Replacements in a nanobody against a DUF2239 family protein

The target, a DUF2239 family protein from Rhodanobacteraceae: MTNPSQKTAVQTTDSLAPARLQQVSRNVTMLPRHWEWLALQSRSASGTLRLLIDDARRDRDGAHRVRESKEKCYQFMRDMAGNRPHFEEAIRALFAANAALFHEKIALWPAAIREEISILSAPVWASVTEAESGS

The starting nanobody, numbered sequentially rather than by an antibody scheme: QVQLQESGGGLVQAGGSLRLSCAASAASSSIRFMGWYRQAPGKERAAAAAATRGSSAYAADSVKGRFTISRDNAKNTVYLQMNSLKPEDTAVYYCAAFTFTPRFTRYWGQGTQVTVSS

Folding the sequences together gives this model.
């Protein structure tokens, strides 16, 4: 249970990160099993939570990048390739993050359009590679 | 913010040629795709030709072999050489530029009229 007092807006100069002057404490209520799990970790509860929050933020930021990539790519494809063969199949493959099927379905589209699609969709495929590695 | 300035439209006899140009005000070098759309009377605006920064070019089937697009990346300018013009090429031609950072944004010019008389 962390119940620290925030004492000062101190200009304490750490050797490395003077812009980050202090940590802030707040009371939080968690389930008993959460506190038990935190007590088993090698780091303090606060240190463990900071790492977990940073990891969750990275995952959320990555998911956001993928969603933006899919949306940008879809908008471009609709504008420039909406009348091309396999357009609907290509869109479904994009949103399913199926790189092999996607590239198969756009293979006969004009090279200039495919070149831009490759740039816009790259983050989608990187996330699949990352997920496959992690599981 | 990108502003597009078209020029080069006008009236021409069938079989003739026109060259359109479109300069983007350079707020950013993030314009990777520039091109020309056209809208004929009673029809929807449709892509006619486009170019990437890497010199790849696209032309719609209806204009392949007759229209040639080129791009000067240093000037953020795209050119459309239109040869062997037909009455069905009559349309308002709009320059377009696509940016993708921070988000997908389409910029349009104000349009230039091309009229091909028979």
């Amino acid at each position: 249970m962390t119940n620290p007092s925030q004492k000062t807006a101190v200009q304490t100069t750490d050797s490395l990160a003077p812009a980050r002057l202090q940590q802030v404490s707040r009371n939080v209520t968690m389930l008993p099993r959460h506190w038990e799990w935190l007590a088993l970790q090698s780091r303090s509860a606060s240190g463990t939570l900071r790492l977990l929050i940073d990891d969750a933020r990275r995952d959320r930021d990555g998911a956001h990048r993928v969603r933006e990539s899919k949306e940008k790519c879809y908008q471009f494809m609709r504008d420039m390739a909406g009348n091309r063969p396999h357009f609907e199949e290509a869109i479904r493959a994009l949103f399913a993050a199926n790189a092999a099927l996607f590239h198969e379905k756009i293979a006969l589209w004009p090279a200039a359009i495919r070149e831009e699609i490759s740039i816009l969709s790259a983050p989608v495929w990187a996330s699949v590679t990352e997920a496959e590695s992690g599981s | 913010q990108v502003q597009l300035q078209e020029s080069g439209g006008g009236l021409v006899q069938a079989g003739g040629s026109l060259r359109l140009s479109c300069a983007a005000s350079a707020a950013s070098s993030s314009i990777r795709f520039m091109g020309w759309y056209r809208q004929a009377p009673g029809k929807e605006r449709a892509a006619a030709a486009a170019a990437t920064r890497g010199s790849s070019a696209y032309a719609a089937d209806s204009v392949k072999g007759r229209f040639t697009i080129s791009r000067d990346n240093a000037k953020n300018t795209v050119y459309l050489q239109m040869n062997s013009l037909k009455p069905e090429d009559t349309a308002v031609y709009y320059c377009a530029a696509f940016t993708f950072t921070p988000r997908f944004t389409r910029y349009w010019g104000q349009g230039t009229q091309v009229t091909v008389s028979s």

All structures and binding outcomes here were predicted by computer, not measured.

1. The first variant combined T52D and F104L. The binder's T52, in CDR2, had touched target A112 and hydrogen-bonded to E115, while F104, in CDR3, lay against target K72, Q75 and F76. The pair was predicted to destabilize the complex, and no reliable pose emerged. Aspartate may have been repelled by E115, or leucine may have covered less surface than the ring.

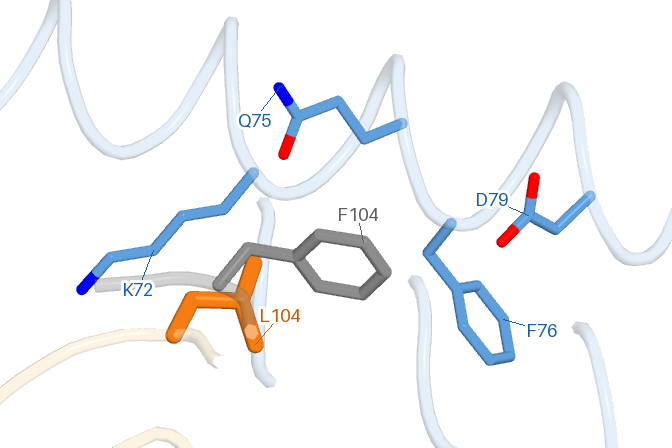
F104L overlaid on the earlier design's pose near K72, Q75, F76 and D79, with the old side chain gray, the new one orange and target residues blue. Each close-up shows one of several predicted models, with close polar atoms joined by dashes; only those that persist from model to model count as bonds in the text.

2. The starting design remained the incumbent, the best so far, and received R32K and Y58N. R32, in CDR1, had formed a salt bridge with target E116, and Y58, in CDR2, rested on target M80, P110 and I113. The variant was inferior by the score and could not be placed with confidence. Lysine kept the charge, so losing a ring from that nonpolar patch seemed the likelier cause, though neither replacement was tested alone.

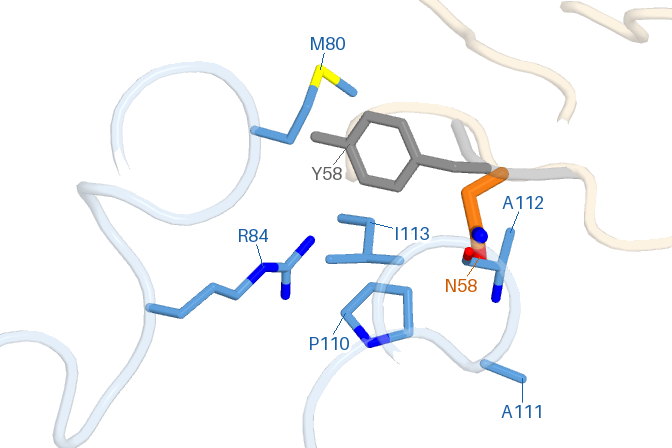
Y58N laid onto the earlier pose, near target M80, P110 and I113.

3. Next came F100W alone. This CDR3 phenylalanine had contacted target F76, E116 and L120, with its backbone hydrogen-bonded to K72. The replacement was predicted to be harmful, and the binding mode became uncertain. Tryptophan's fused rings were perhaps too broad for the space.

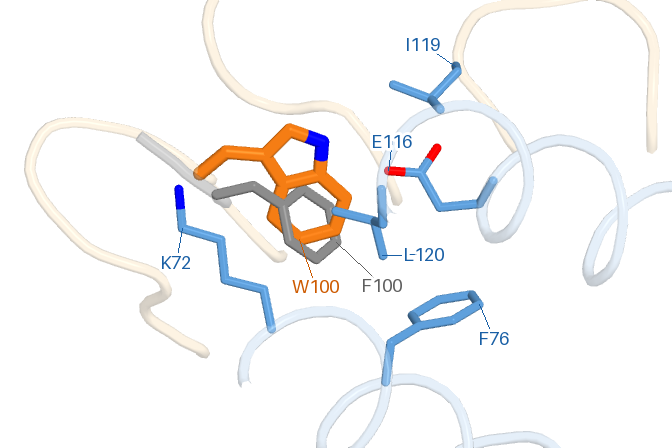
F100W superimposed on the earlier pose, among target K72, F76, E116, I119 and L120.

4. F33S was paired with Y58I. In CDR1, F33 had leaned on target F76, M80 and E116, and Y58 on M80, P110 and I113. The score put this variant below the incumbent, with no dependable pose. Both replacements removed rings from around target M80, and serine in particular would offer little nonpolar surface in return.

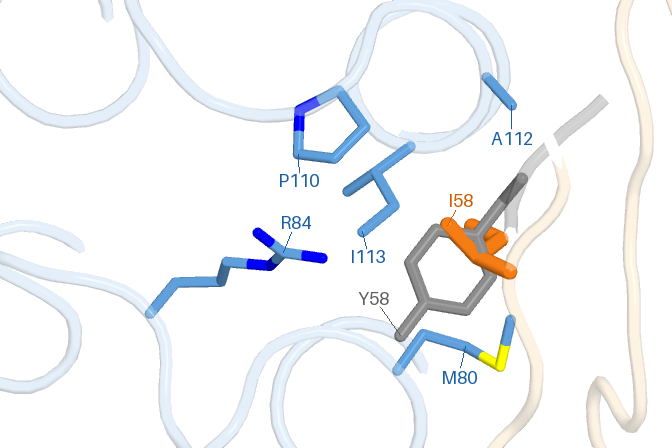
Y58I with target M80, R84, P110, A112 and I113.

5. This variant carried R103Q and F104V in CDR3. R103 had only grazed target K72, whereas F104 covered K72, Q75 and F76. Together they were predicted to destabilize the complex, leaving its geometry unresolved. As in the first variant, an aliphatic side chain had displaced the ring at 104, which hinted that the ring mattered without proving it.

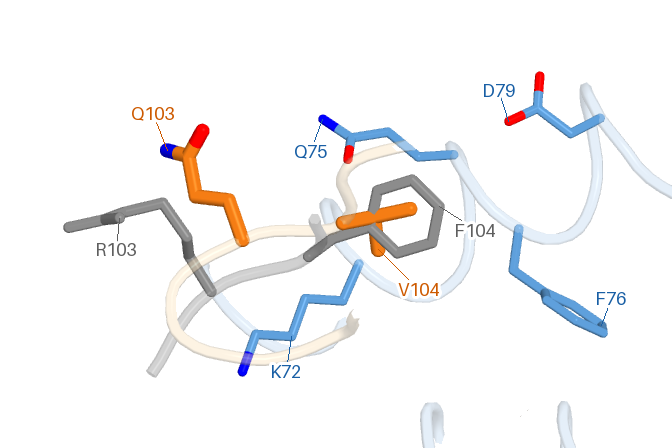
F104V and R103Q beside target K72, Q75, F76 and D79.

6. F33Y and S56Y introduced tyrosines. F33 had met target F76, M80 and E116, while S56, in CDR2, touched target A112 and hydrogen-bonded to E115. The combination was predicted to be harmful and gave no trustworthy pose. A hydroxyl at 33 might have been buried unfavorably, or a ring at 56 might have been too long to preserve the hydrogen bond.

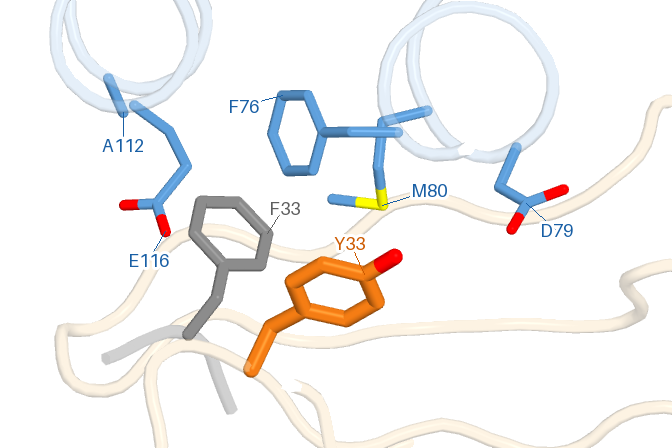
F33Y near target F76, D79, M80, A112 and E116.

7. R32Y, T52V and Y58R came together. R32 had paired with target E116, T52 had engaged A112 and E115, and Y58 had covered M80, P110 and I113. The result was inferior by the score, without a credible placement. Any of them could have been responsible, since they removed a salt-bridging charge, removed a hydrogen-bonding hydroxyl and brought charge to a nonpolar patch.

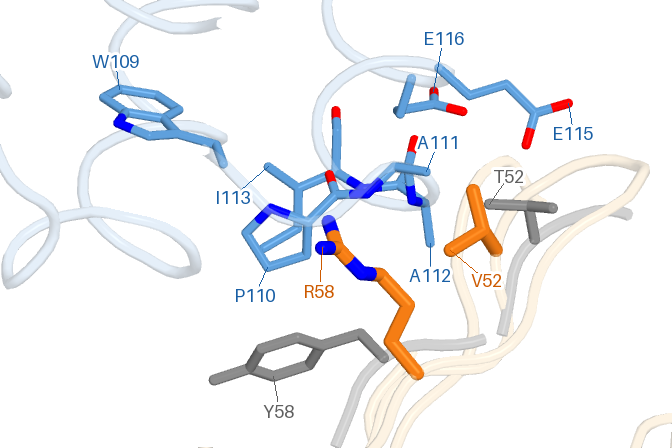
Y58R and T52V on the earlier design's pose, near target P110, A112, I113, E115 and E116.

8. F104Y added a hydroxyl to the ring that lay against target K72, Q75 and F76. This replacement was predicted to stabilize the complex, and the variant became the incumbent. Y104 kept those contacts and also reached target D79, packing against it and forming a hydrogen bond. The gain probably came from giving that carboxylate a donor while keeping the ring's broad face.

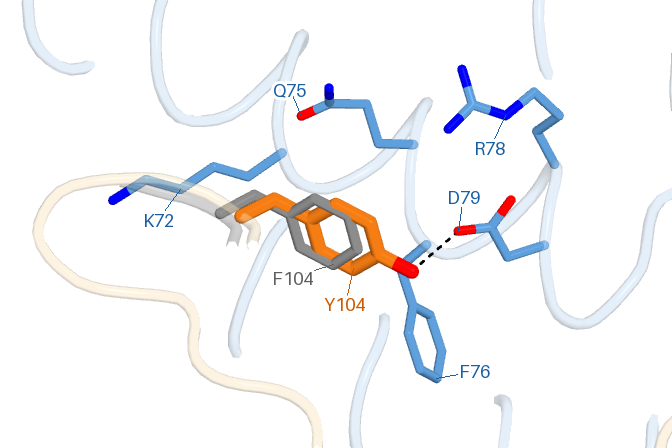
F104Y with target K72, Q75, F76, R78 and D79.

9. The new incumbent received F33L, G54Y and R106F. F33 had contacted target F76, M80 and E116, G54 in CDR2 had just brushed E115, and R106 in CDR3 had made a salt bridge with target D79. The set was predicted to be very harmful, and no convincing pose remained. Losing the salt bridge was a plausible cause, as was added bulk at 54, but their effects could not be separated.

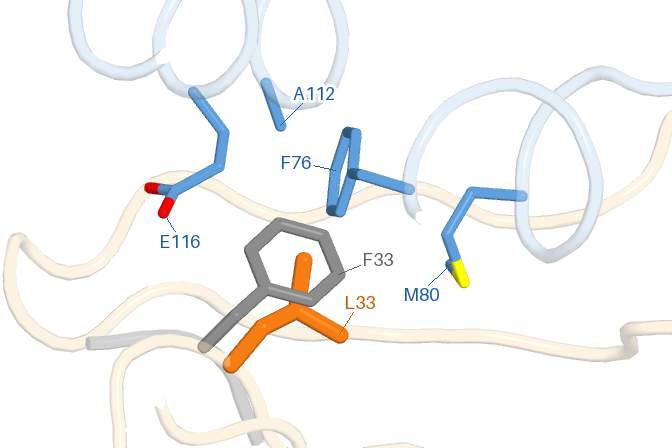
F33L among target F76, M80, A112 and E116.

10. S56N, F100Y and R103V followed. S56 had engaged target A112 and E115, F100 had touched F76, E116 and L120 with a backbone bond to K72, and R103 had skimmed K72. Far superior by the score, this variant took over as incumbent. Y100 kept the backbone bond and L120 contact, hydrogen-bonded to target E116 and reached I119, though it left F76. N56 preserved serine's contacts and added target A111, while the binder's T52 gained packing on E116. V103 still hardly met K72. Another donor for an acid, and less positive charge near K72, may both have helped, but no replacement could be credited alone.

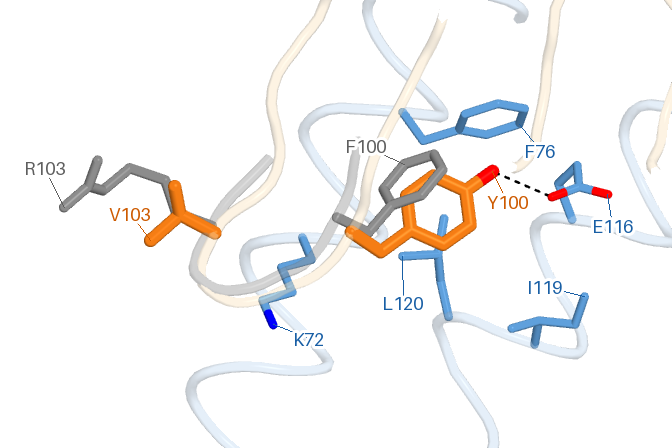
F100Y and R103V with target K72, F76, E116, I119 and L120.

11. F33L returned, now with G54K. F33 had rested on target F76, M80 and E116, and G54 had only brushed E115. The pair was predicted to be helpful and was carried forward. L33 kept the same partners, and K54 packed against target E115, where positive charge should be welcome, although no salt bridge appeared. The binder's framework Y37 reached target M80, Y100 regained F76, and N56 lost A111. The smaller leucine may have let the surfaces settle closer. Its presence here also suggested that the ninth variant had suffered from its other replacements.

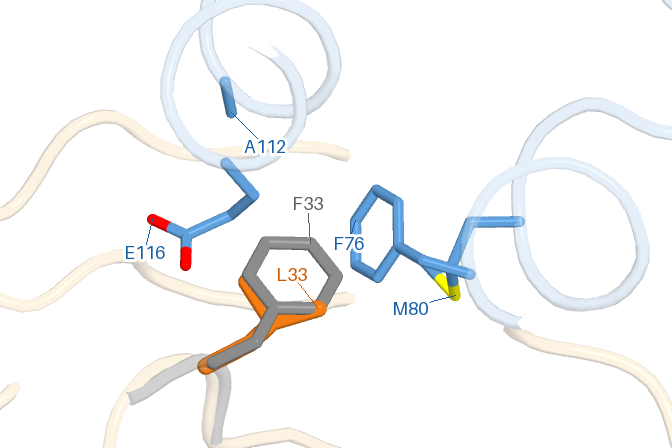
F33L beside target F76, M80, A112 and E116.

12. V103P altered a CDR3 residue that made only glancing contact with target K72. It was predicted to destabilize the complex severely, and the pose became unreliable. So slight a contact could not explain this. Proline restricts the backbone and lacks an amide hydrogen, so after the binder's P102 it may have distorted the loop carrying Y100 and Y104.

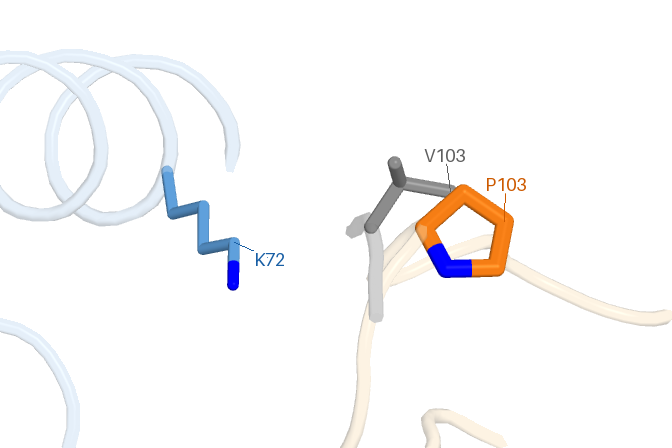
V103P laid onto the earlier design's pose, next to target K72.

13. L33K put a charged side chain where leucine had touched target F76, M80 and E116. The variant was far inferior by the score, with no well-defined pose. Although E116 offered an opposite charge, burying lysine against F76 and M80 probably cost more than any pairing could repay.

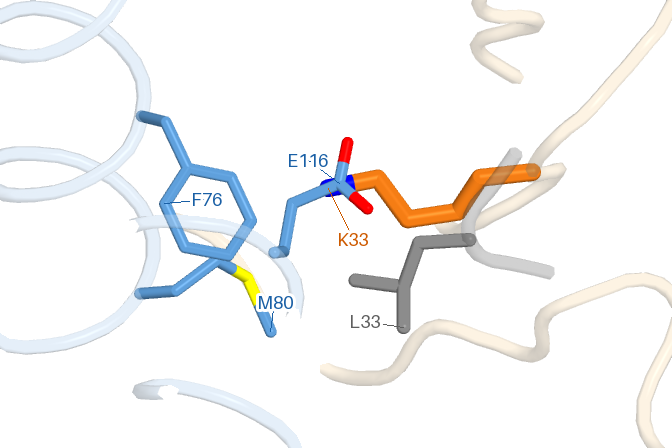
L33K with target F76, M80 and E116.

14. V103W enlarged the residue that skimmed target K72. The replacement was predicted to be harmful. W103 only grazed target E68 and K72, while the binder's Y37 and F98 lost M80, and Y100 lost F76. The bulky ring seemed to shift the binder off the nonpolar center while adding little of its own.

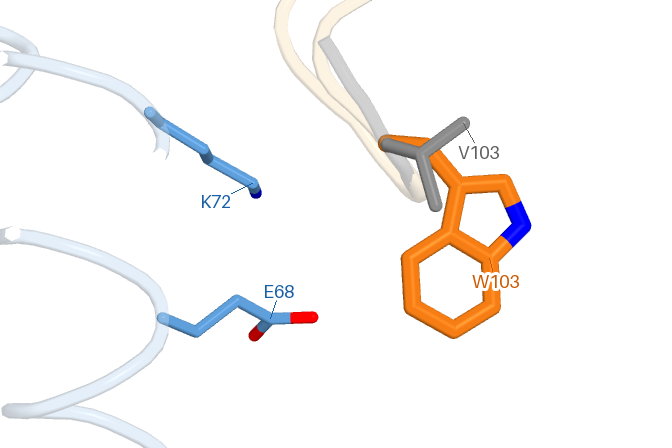
V103W near target E68 and K72.

15. Y58D was combined with Y100L. Y58 had covered target M80, P110 and I113, while Y100 had packed against F76, E116, I119 and L120 and hydrogen-bonded to E116 and, through its backbone, K72. The pair was predicted to destabilize the complex greatly, and no reliable placement was found. Aspartate likely suited the nonpolar patch poorly, and leucine could not supply tyrosine's side-chain hydrogen bond.

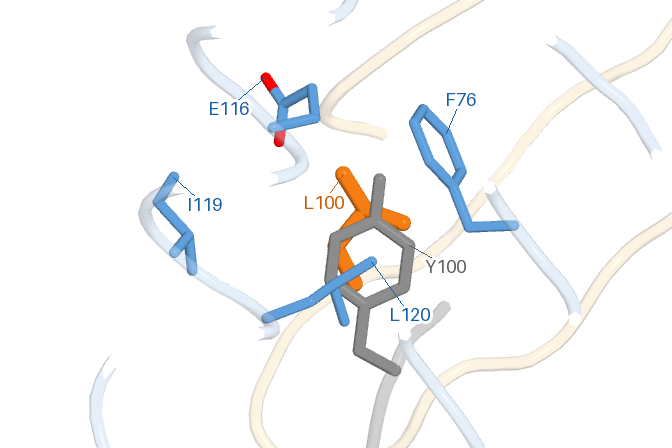
Y100L among target F76, E116, I119 and L120.

The eleventh variant was the best overall, carrying F33L, G54K, S56N, F100Y, R103V and F104Y. It was far superior to the start by the score, and its interface was modelled with confidence.

Its sequence: QVQLQESGGGLVQAGGSLRLSCAASAASSSIRLMGWYRQAPGKERAAAAAATRKSNAYAADSVKGRFTISRDNAKNTVYLQMNSLKPEDTAVYYCAAFTYTPVYTRYWGQGTQVTVSS

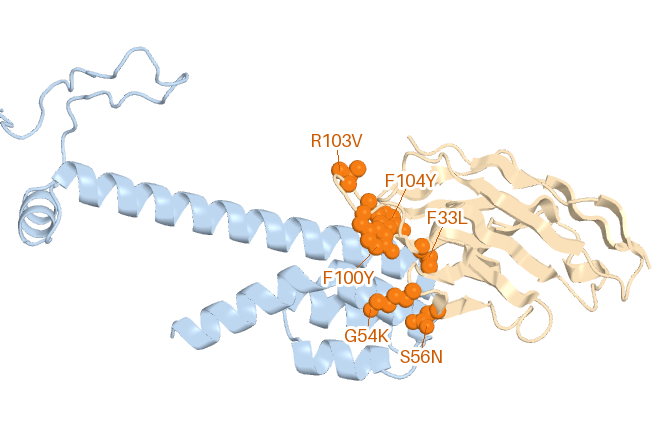
The whole final complex, with the target pale blue, the binder pale orange and side chains that differ from the start as orange spheres.

The predictions favored a nonpolar center with hydrogen-bond donors and positive charge around it, on a largely helical site. The binder's L33 and F98 covered target F76 and M80, with framework Y37 and A47 also meeting M80, and Y58 spanned M80, P110 and I113. Tyrosine suited binder positions 100 and 104, where the rings packed while the side chains hydrogen-bonded to target E116 and D79, respectively. Only at 104 was that benefit isolated. The binder's T52 and N56 hydrogen-bonded to target E115 with K54 alongside, R106 paired with target D79, and the backbone at 100 and 102 held target K72.

The predictions argued most directly against lysine at binder position 33, tryptophan at 100, and proline or tryptophan at 103, where valine served. Variants that gave up Y58, T52, R106 or the ring at 100 or 104 also fared worse, though always with other replacements present, so keeping those features was the cautious choice.